Nanobody design against a bacterial DUF3024 domain-containing protein

Target sequence: MTDQARRGEAAPRAPLSSSSMRLPVRVRTQAEFVLAKFCREQIAPAVADQVRLEYEVHGLTAILVERRPPWPSQTPDEEWQRIPIARFRFTVDSARWTLDWPDRDDRWHRYEFTGAKTLAGLLREVDRDPTGIFWG

Starting nanobody (VHH): QVQLVESGGGLVQAGGSLRLSCVVSGSIGRNYYIGWYRQAPGKQRELVAAIDSRGNTGYVDSVKGRFTISKDNAKKTVYLQMNSLKPEDTADYFCNLLKRGDGYIAVWGQGTQVTVSS

This is the structural model for those sequences.
Amino acid sequence: MTDQARRGEAAPRAPLSSSSMRLPVRVRTQAEFVLAKFCREQIAPAVADQVRLEYEVHGLTAILVERRPPWPSQTPDEEWQRIPIARFRFTVDSARWTLDWPDRDDRWHRYEFTGAKTLAGLLREVDRDPTGIFWG
Amino acid sequence: QVQLVESGGGLVQAGGSLRLSCVVSGSIGRNYYIGWYRQAPGKQRELVAAIDSRGNTGYVDSVKGRFTISKDNAKKTVYLQMNSLKPEDTADYFCNLLKRGDGYIAVWGQGTQVTVSS
């Protein structure tokens, strides 16, 4: 993910906008380790040609995405479908993560969770999916 | 434990029609993807048609215009209407469902044979 930096501004130093903020290095390293491990463990070789899990990191946000092969189709530029599953957002001041779920229009809504506010804890909640809101 | 049972295969003359059924027993889930696959002797299994929980469909080029996939949610059944059958359509036909458990699990039916004679 590319950081957008501004050079030469004469104005007083203001906090970077949310779009330019990035996870602290240690937080990002841990987040990527946890997410990559989850994505690998969910996919046995027998199903790898039918589904993949991936993650994306954008600023202070990580998104878990399901990838499906293109529909059998004539279009030559089709790529694997991208289906958002969950969004995790980091709050720097508190060092805590929040969890969001996507509705049918791919709009994000806060998932209320009283357990641990770590990425690993929220990911376990997504995996368990007690309400059925993430995987159906 | 989810099971898939295919039916509707048989012997048919070229130009004829068959309707395959795939009945899902157990929990299908809200976000599912069900595909019809076929496997001719000595060949790898290939996806023929697919339908998702939203009703979106797709077909391999060789069956477009001849085959139609559909679903009946109340009966938990997915259909493959096969028209204008050709000898090249001869194969064992399977339905497949991906489900969530400890990760993703593929569930296959036992298959139903379609034989198209000239």
């Amino acid at each position: 993910m590319t950081d957008q930096a501004r050079r030469g501004e004469a104005a007083p130093r203001a906090p970077l906008s949310s779009s330019s903020m990035r996870l602290p290095v240690r937080v990002r390293t841990q987040a990527e380790f946890v997410l990559a491990k989850f994505c690998r463990e969910q996919i046995a070789p027998a199903v790898a040609d039918q589904v993949r899990l991936e993650y994306e990191v954008h600023g202070l946000t990580a998104i878990l995405v399901e990838r499906r092969p293109p529909w059998p189709s004539q279009t030559p530029d089709e790529e694997w479908q991208r289906i958002p599953i969950a969004r995790f957002r980091f709050t720097v001041d508190s060092a805590r993560w929040t969890l969001d779920w996507p509705d049918r229009d791919d709009r994000w809504h806060r998932y209320e969770f009283t357990g641990a506010k770590t990425l690993a804890g929220l990911l376990r909640e997504v995996d368990r999916d007690p309400t059925g809101i993430f995987w159906g | 434990q989810v099971q898939l049972v295919e039916s509707g295969g048989g012997l048919v003359q070229a130009g004829g029609s068959l309707r395959l059924s795939c009945v899902v027993s157990g929990s299908i889930g809200r976000n599912y993807y069900i595909g019809w696959y076929r496997q001719a002797p000595g060949k790898q299994r290939e996806l023929v048609a697919a339908i998702d929980s939203r009703g979106n469909t797709g077909y391999v080029d060789s069956v477009k215009g001849r085959f139609t996939i559909s679903k009946d949610n109340a009966k938990k059944t997915v259909y493959l209407q096969m028209n204008s059958l050709k000898p090249e359509d001869t194969a064992d036909y399977f339905c497949n469902l991906l489900k969530r458990g400890d990760g993703y699990i593929a569930v296959w039916g036992q298959g139903t044979q379609v034989t198209v004679s000239s």

The site on this DUF3024 protein combines nonpolar residues (Ile43, Val47, Val51, Leu53 and Trp135) with polar and charged ones (Gln42, Gln50, Glu66, Arg68 and Asp127), and extends to a loop carrying Trp71 and Pro72. All structures and binding outcomes here are computed, and none has been measured. Numbering is sequential along each chain and follows no antibody scheme. Each design is compared with the template, the best design so far, and its edits are dropped unless it comes out ahead.

The first design combines G58P and Y104N. Binder Gly58, in CDR2, grazes target Trp71 and Pro72. Binder Tyr104, in CDR3, lies against target Gln42, Ile43, Val51 and Glu66, hydrogen-bonding to Glu66 and, backbone to backbone, to Gln42. The design comes out far behind in the prediction, with no reliable placement on the target. Asparagine probably cannot replace the ring's nonpolar surface, and proline may also strain CDR2.

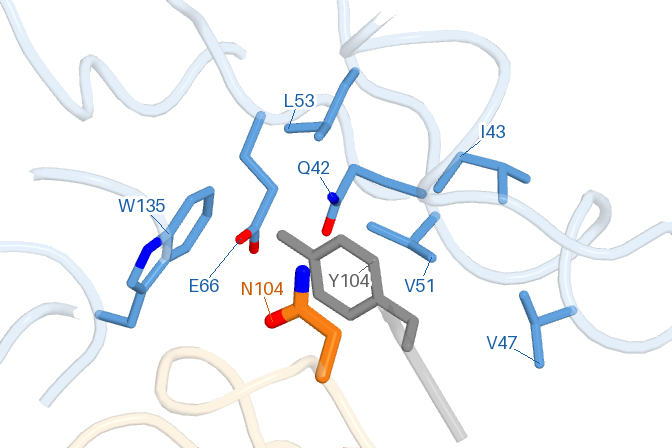
Y104N overlaid on the earlier pose near target Gln42, Ile43, Val51 and Glu66, with the old side chain gray, the new one orange and target residues blue. Throughout, dashed lines are the polar contacts of just the one model drawn; the discussion ignores those that don't recur across predictions.

Y33I and Y104K replace the same tyrosine along with binder Tyr33, a CDR1 residue resting on target Arg68 and Trp71. The pair is predicted to be strongly deleterious. No credible complex forms, perhaps because both rings are lost and lysine brings a charge among nonpolar side chains.

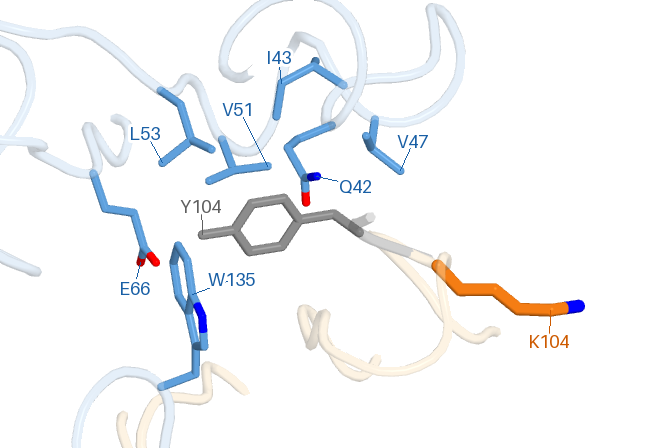
Y104K overlaid on the earlier pose, with target Ile43, Val51 and Glu66.

N31E and N96L alter lightly engaged binder residues: Asn31 in CDR1 brushes target Phe134, Trp135 and Gly136, and Asn96 in CDR3 brushes target Gln50. This design is a poorer predicted binder. The glutamate now lies against target Trp135 and the leucine against Gln50, but binder Arg30 loses its hydrogen bond to the backbone of target Ile133. That loss may outweigh the added packing.

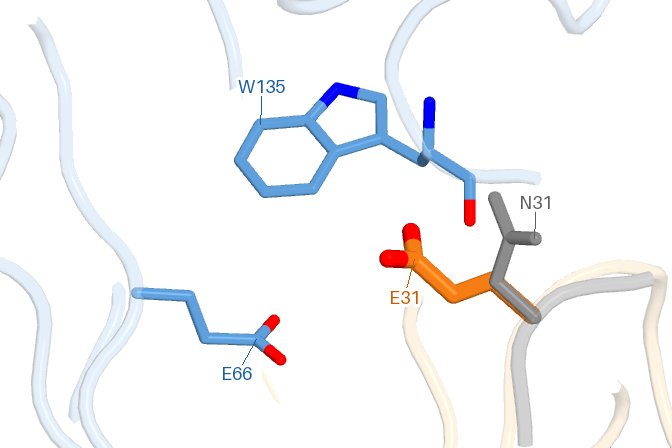
N31E with target Glu66 and Trp135, the old binder overlaid on the new pose.

R54D, Y59S, N96Y and R100I come together. Binder Arg54 and Tyr59, both in CDR2, and Asn96 only skim target Arg104, Pro72 and Gln50, respectively. Binder Arg100, in CDR3, hydrogen-bonds to target Gln42, forms a salt bridge with Asp127 and leans on Trp135. The prediction puts the design far behind, without a dependable pose. Isoleucine cannot make arginine's polar contacts, a plausible cause that these combined edits do not isolate.

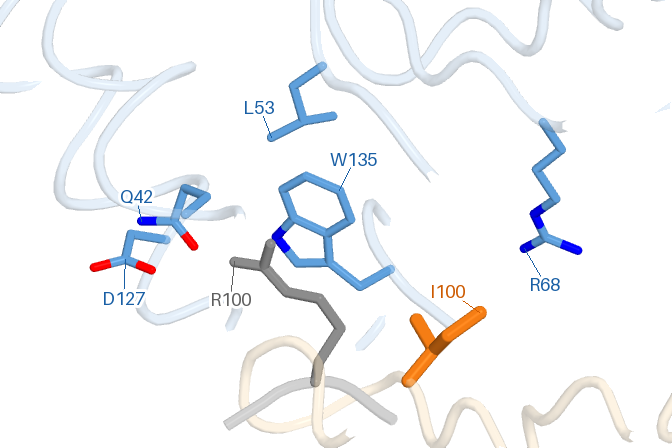
R100I with target Gln42, Asp127 and Trp135.

N31S and G58R change binder residues that have faint contacts around target Trp135 and Trp71, respectively. The design comes out ahead in the prediction and becomes the template, carrying both edits forward. In a shifted pose, binder Ser31 rests on target Trp135 and hydrogen-bonds to its backbone, while binder Arg58 lies on target Trp71 and bonds to Gln81. Binder Arg30 trades the backbone of target Ile133 for those of Asp129 and Pro130. The new contacts seem to outweigh the packing that binder Leu47 and Leu98 lose against target Pro72 and Gln50.

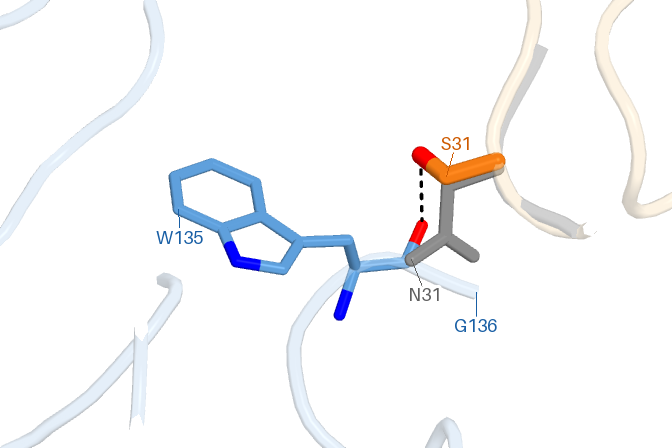
N31S with target Trp135 and Gly136, the old binder overlaid on the new pose.

R58F and Y59S remove the arginine that reaches target Trp71 and Gln81 and a tyrosine that grazes Trp71. The result is a much poorer predicted binder. Binder Phe58 settles on target Pro70, binder Ser59 has no lasting contact, and the backbone of binder Arg54 gains a hydrogen bond to target Arg104. Giving up the arginine's contacts is a likely cost.

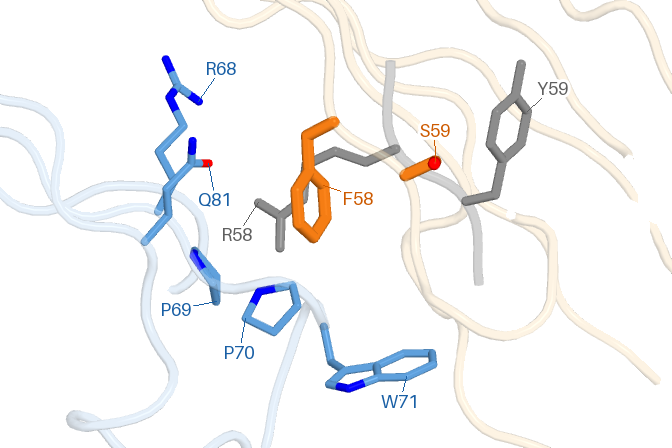
R58F and Y59S with target Pro70, Trp71 and Gln81.

Another design carries R30F, Y33T, R100Q and A106T. In the template, binder Arg30 bonds to the target backbone at Asp129 and Pro130, and binder Tyr33 bonds to target Glu66 and rests on Arg68. Binder Arg100 pairs with target Asp127, while Ala106, in CDR3, skims target Val47 and Gln50. The set is predicted to be deleterious. The threonines hydrogen-bond to target Arg68 and Gln50, and the glutamine still holds target Gln42 and Trp135. Losing the salt bridge and the bonds from binder Arg30 probably costs more than is gained.

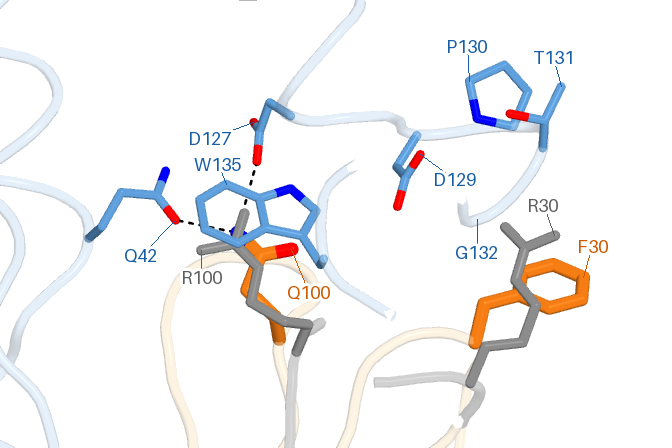
R100Q and R30F with target Gln42, Asp127, Asp129, Pro130 and Trp135.

Y33F, Y59F, L98I and Y104V replace the tyrosines near target Glu66 and Trp71, a CDR3 leucine resting on target Val47 and Val51, and binder Tyr104, whose contacts now include target Val47 and Leu53. The design falls far behind in the prediction and has no trustworthy pose. Although the new side chains are all nonpolar, valine may be too short to fill the space the ring leaves.

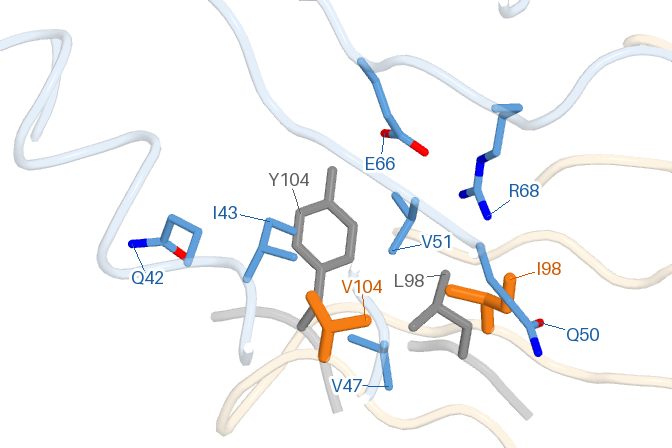
Y104V and L98I with target Ile43, Val47, Val51 and Glu66.

Y33R, Y59R, L98K and Y104R put positive charges at those same binder positions, which face target Glu66, Arg68, Trp71 and the patch around Val51. They are predicted to be strongly deleterious, and the nanobody cannot be placed with confidence. Burying charges against the target's valines is probably costly, and target Arg68 may repel binder Arg33.

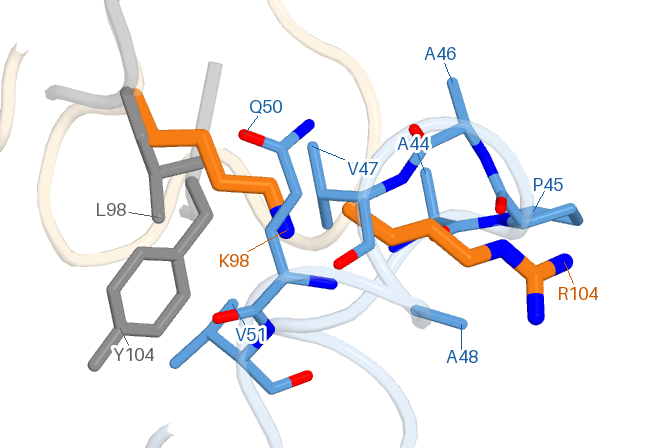
Y104R and L98K overlaid on the earlier pose, with target Ala46, Val47, Gln50 and Val51.

R58F and L98V change the binder's contacts with target Trp71 and Gln81 and with target Val47 and Val51. This design comes out behind in the prediction. The pose moves, leaving the phenylalanine on target Trp71 and the valine on Gln50 and Val51. The hydrogen bonds to target Gln81 and Pro130 disappear, as does the leucine's packing against Val47, and any of these losses could contribute.

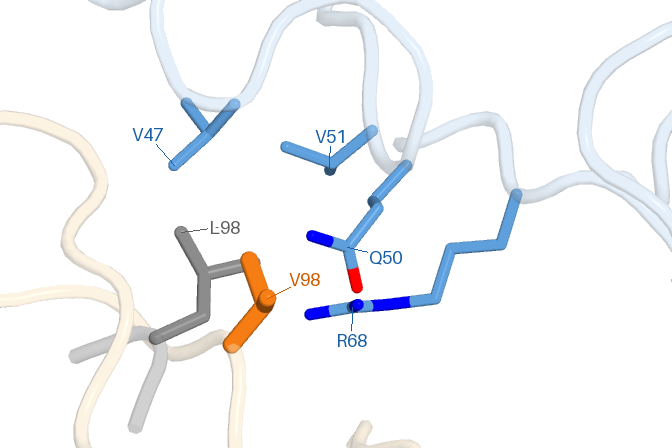
L98V with target Val47, Gln50 and Val51.

S31F and R54T replace the serine bonded to target Trp135 and an arginine that brushes target Phe134 and Gly136. Together they give a poorer predicted binder. Neither new residue keeps a stable contact, and the displaced nanobody loses hydrogen bonds to target Pro130, Gln81 and the backbone of Gln42. Phenylalanine may be too bulky for binder position 31.

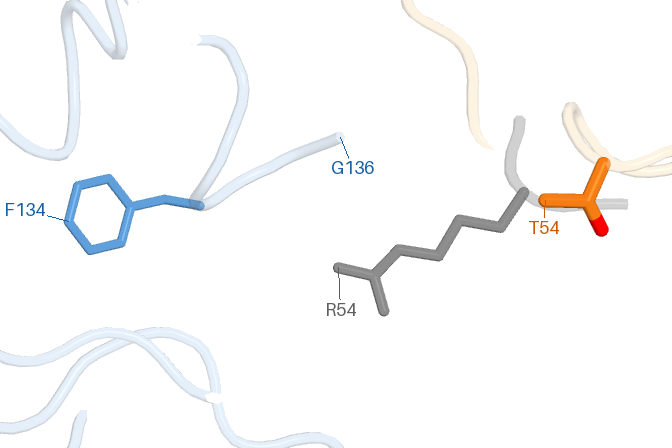
R54T with target Phe134 and Gly136.

Y33E and R100H remove the tyrosine at target Glu66 and Arg68 and the arginine at target Gln42, Asp127 and Trp135. The predicted effect is strongly deleterious, with no convincing complex. Histidine, shorter and mostly uncharged, is unlikely to sustain the salt bridge, and target Glu66 may repel the new glutamate.

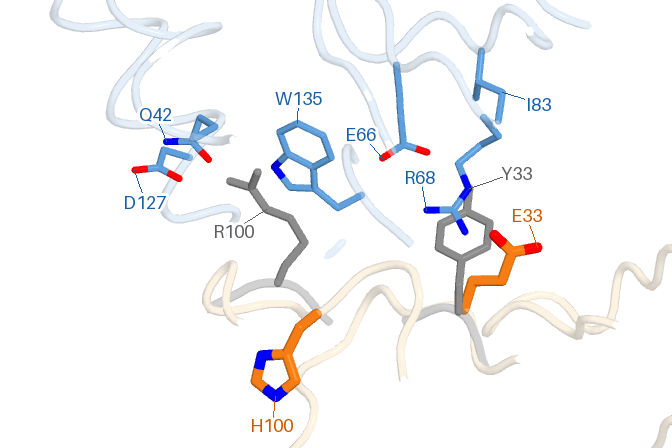
R100H and Y33E overlaid on the earlier pose, with target Glu66, Arg68, Asp127 and Trp135.

S31G, Y33T, Y59S and Y104F are made together. Binder Ser31 bonds to target Trp135, binder Tyr59 grazes target Trp71, and binder Tyr33 and Tyr104 both bond to target Glu66. The combination is predicted to be beneficial, and all four edits pass into the template. Binder Phe104 keeps the backbone bond with target Gln42 and nestles against Ile43, Val51, Leu53 and Trp135. Binder Thr33 bonds to target Arg68, binder Gly31 and Ser59 make only light contact, and binder Arg30 loses its bond to target Asp129. The bonds to Glu66 thus appear dispensable, and a plain ring may suit this nonpolar patch, though no single edit can take the credit.

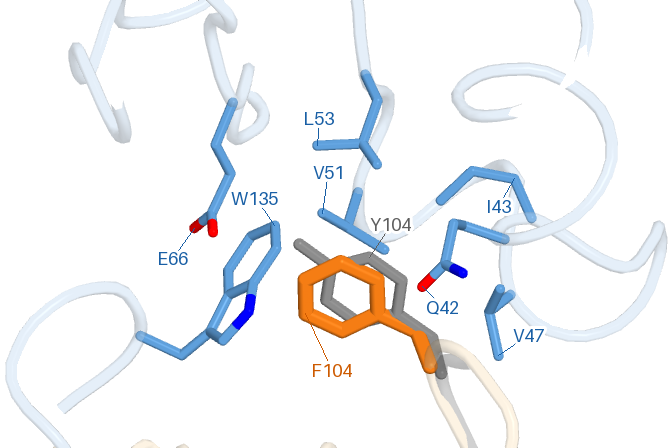
Y104F with target Gln42, Ile43, Val51, Leu53 and Trp135.

S59A, L98Q, G103A and F104H follow. Binder Ser59 and Gly103, in CDR3, skim target Trp71 and Gln42, while binder Leu98 and Phe104 cover the patch around target Val51. The design is a much poorer predicted binder and lacks a reliable pose. Glutamine and histidine probably match that nonpolar surface badly, even though histidine retains a ring.

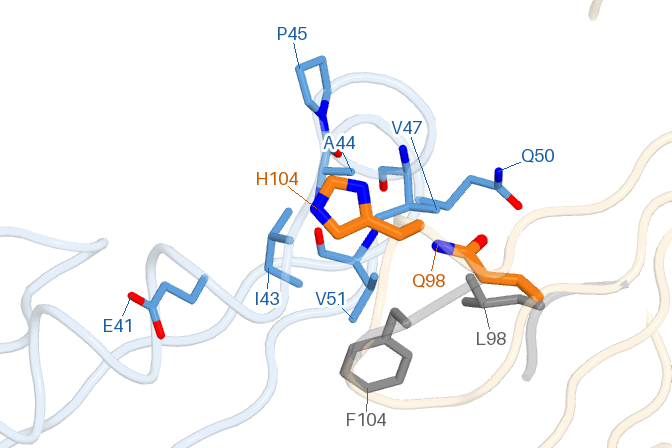
F104H and L98Q overlaid on the earlier pose, with target Ile43, Val47 and Val51.

G31N and G103R add side chains where binder glycines lightly meet target Trp135 and Gly136, and target Gln42. The design comes out far behind in the prediction. The pose changes, and new contacts include a hydrogen bond from the backbone of binder Asn31 to target Arg68. Binder Arg103 only grazes target Gln42, however, and binder Phe104 loses its backbone bond to that residue. The larger side chains may push CDR3 out of register.

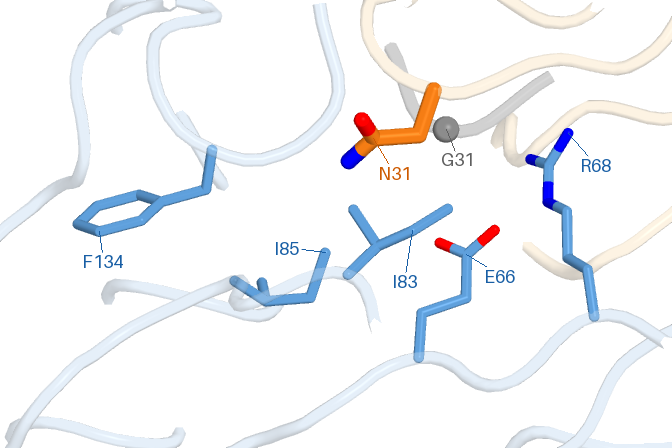
G31N with target Glu66, Arg68 and Phe134, the old binder overlaid on the new pose.

T33V, S53I, R58W and G103R span all three CDRs. Binder Thr33 bonds to target Arg68, binder Arg58 rests on target Trp71, and binder Ser53 and Gly103 brush target Gly136 and Gln42. These edits are predicted to be strongly deleterious. In an altered pose, the tryptophan lies on target Trp71 and the new arginine on Gln42 and Ala44, while the valine cannot keep the bond to Arg68. The contacts do not explain so large a drop.

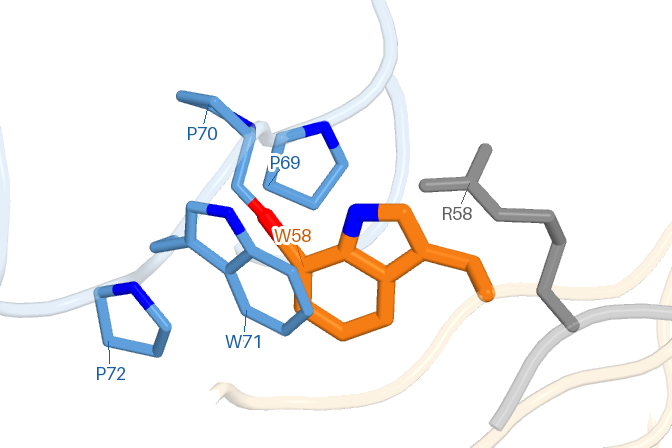
R58W with target Pro70, Trp71 and Pro72.

N96L, R100K, F104L and I105M all fall in CDR3. Binder Asn96 and Ile105 skim target Gln50 and Val47, binder Arg100 bridges to target Asp127, and binder Phe104 fills the nonpolar patch. The prediction leaves this design far behind, with no dependable placement. Keeping the charge and the nonpolar character is apparently not enough; the flat shapes of arginine's guanidinium group and the phenyl ring may matter too.

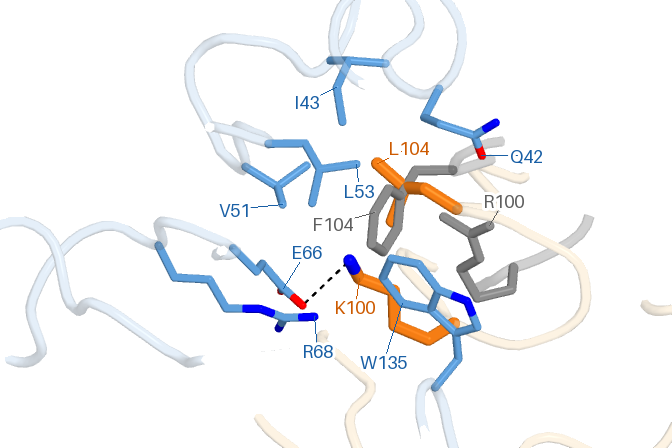
F104L and R100K with target Gln42, Ile43, Val51, Leu53 and Trp135.

R30T and A106W edit peripheral positions. Binder Arg30 now only brushes target Pro130, Thr131 and Gly132, and binder Ala106 sits lightly by target Ala46, Val47 and Gln50. The outcome is a much poorer predicted binder with no credible pose. Tryptophan may crowd the target helix, although the loss of the arginine could also contribute.

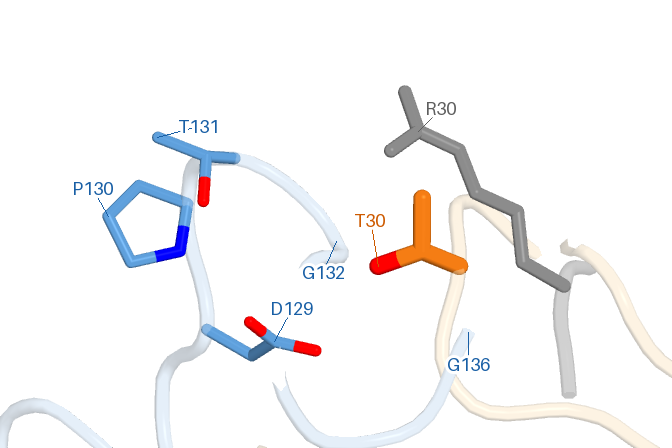
R30T with target Pro130, Thr131 and Gly132.

The best design overall differs from the start by N31G, Y33T, G58R, Y59S and Y104F. It comes out far ahead of the starting nanobody in the prediction, with moderate confidence in its modelled interface.

Final nanobody: QVQLVESGGGLVQAGGSLRLSCVVSGSIGRGYTIGWYRQAPGKQRELVAAIDSRGNTRSVDSVKGRFTISKDNAKKTVYLQMNSLKPEDTADYFCNLLKRGDGFIAVWGQGTQVTVSS

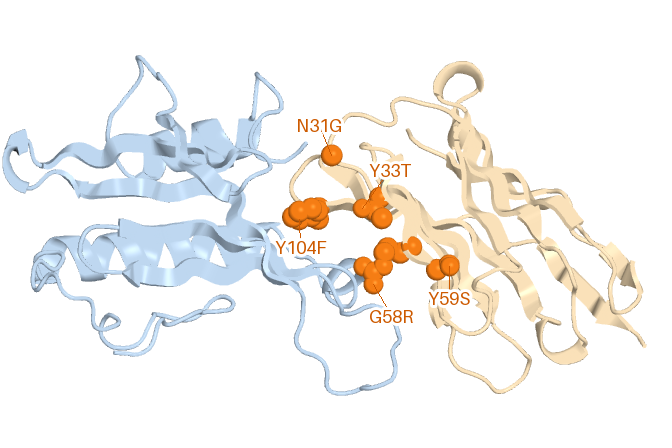
The final complex, with the target pale blue, the binder pale orange and side chains that differ from the start as orange spheres.

The predictions favor an interface carried by three CDR3 residues. Binder position 104 suits a six-membered aromatic ring, phenylalanine in the best design, set against target Ile43, Val51, Leu53 and Trp135 with its backbone bonded to Gln42. Binder position 98 suits leucine, covering target Val47 and Val51. Binder position 100 suits arginine, which engages target Gln42, Asp127 and Trp135 at once.

Around this core, the favored binder has a small residue at 31, a threonine at 33 to hydrogen-bond with target Arg68, and an arginine at 58 lying on target Trp71. Binder Leu47, Ala50 and Val60 add nonpolar contact with the target's Trp71 and Pro72.

The predictions disfavor designs with charged, strongly polar or aliphatic side chains at binder position 104, replacements for Leu98 or Arg100, aromatics at 58, or added bulk at 31, 103 and 106. Every design changes several residues at once, so these preferences are inferred from combinations of edits.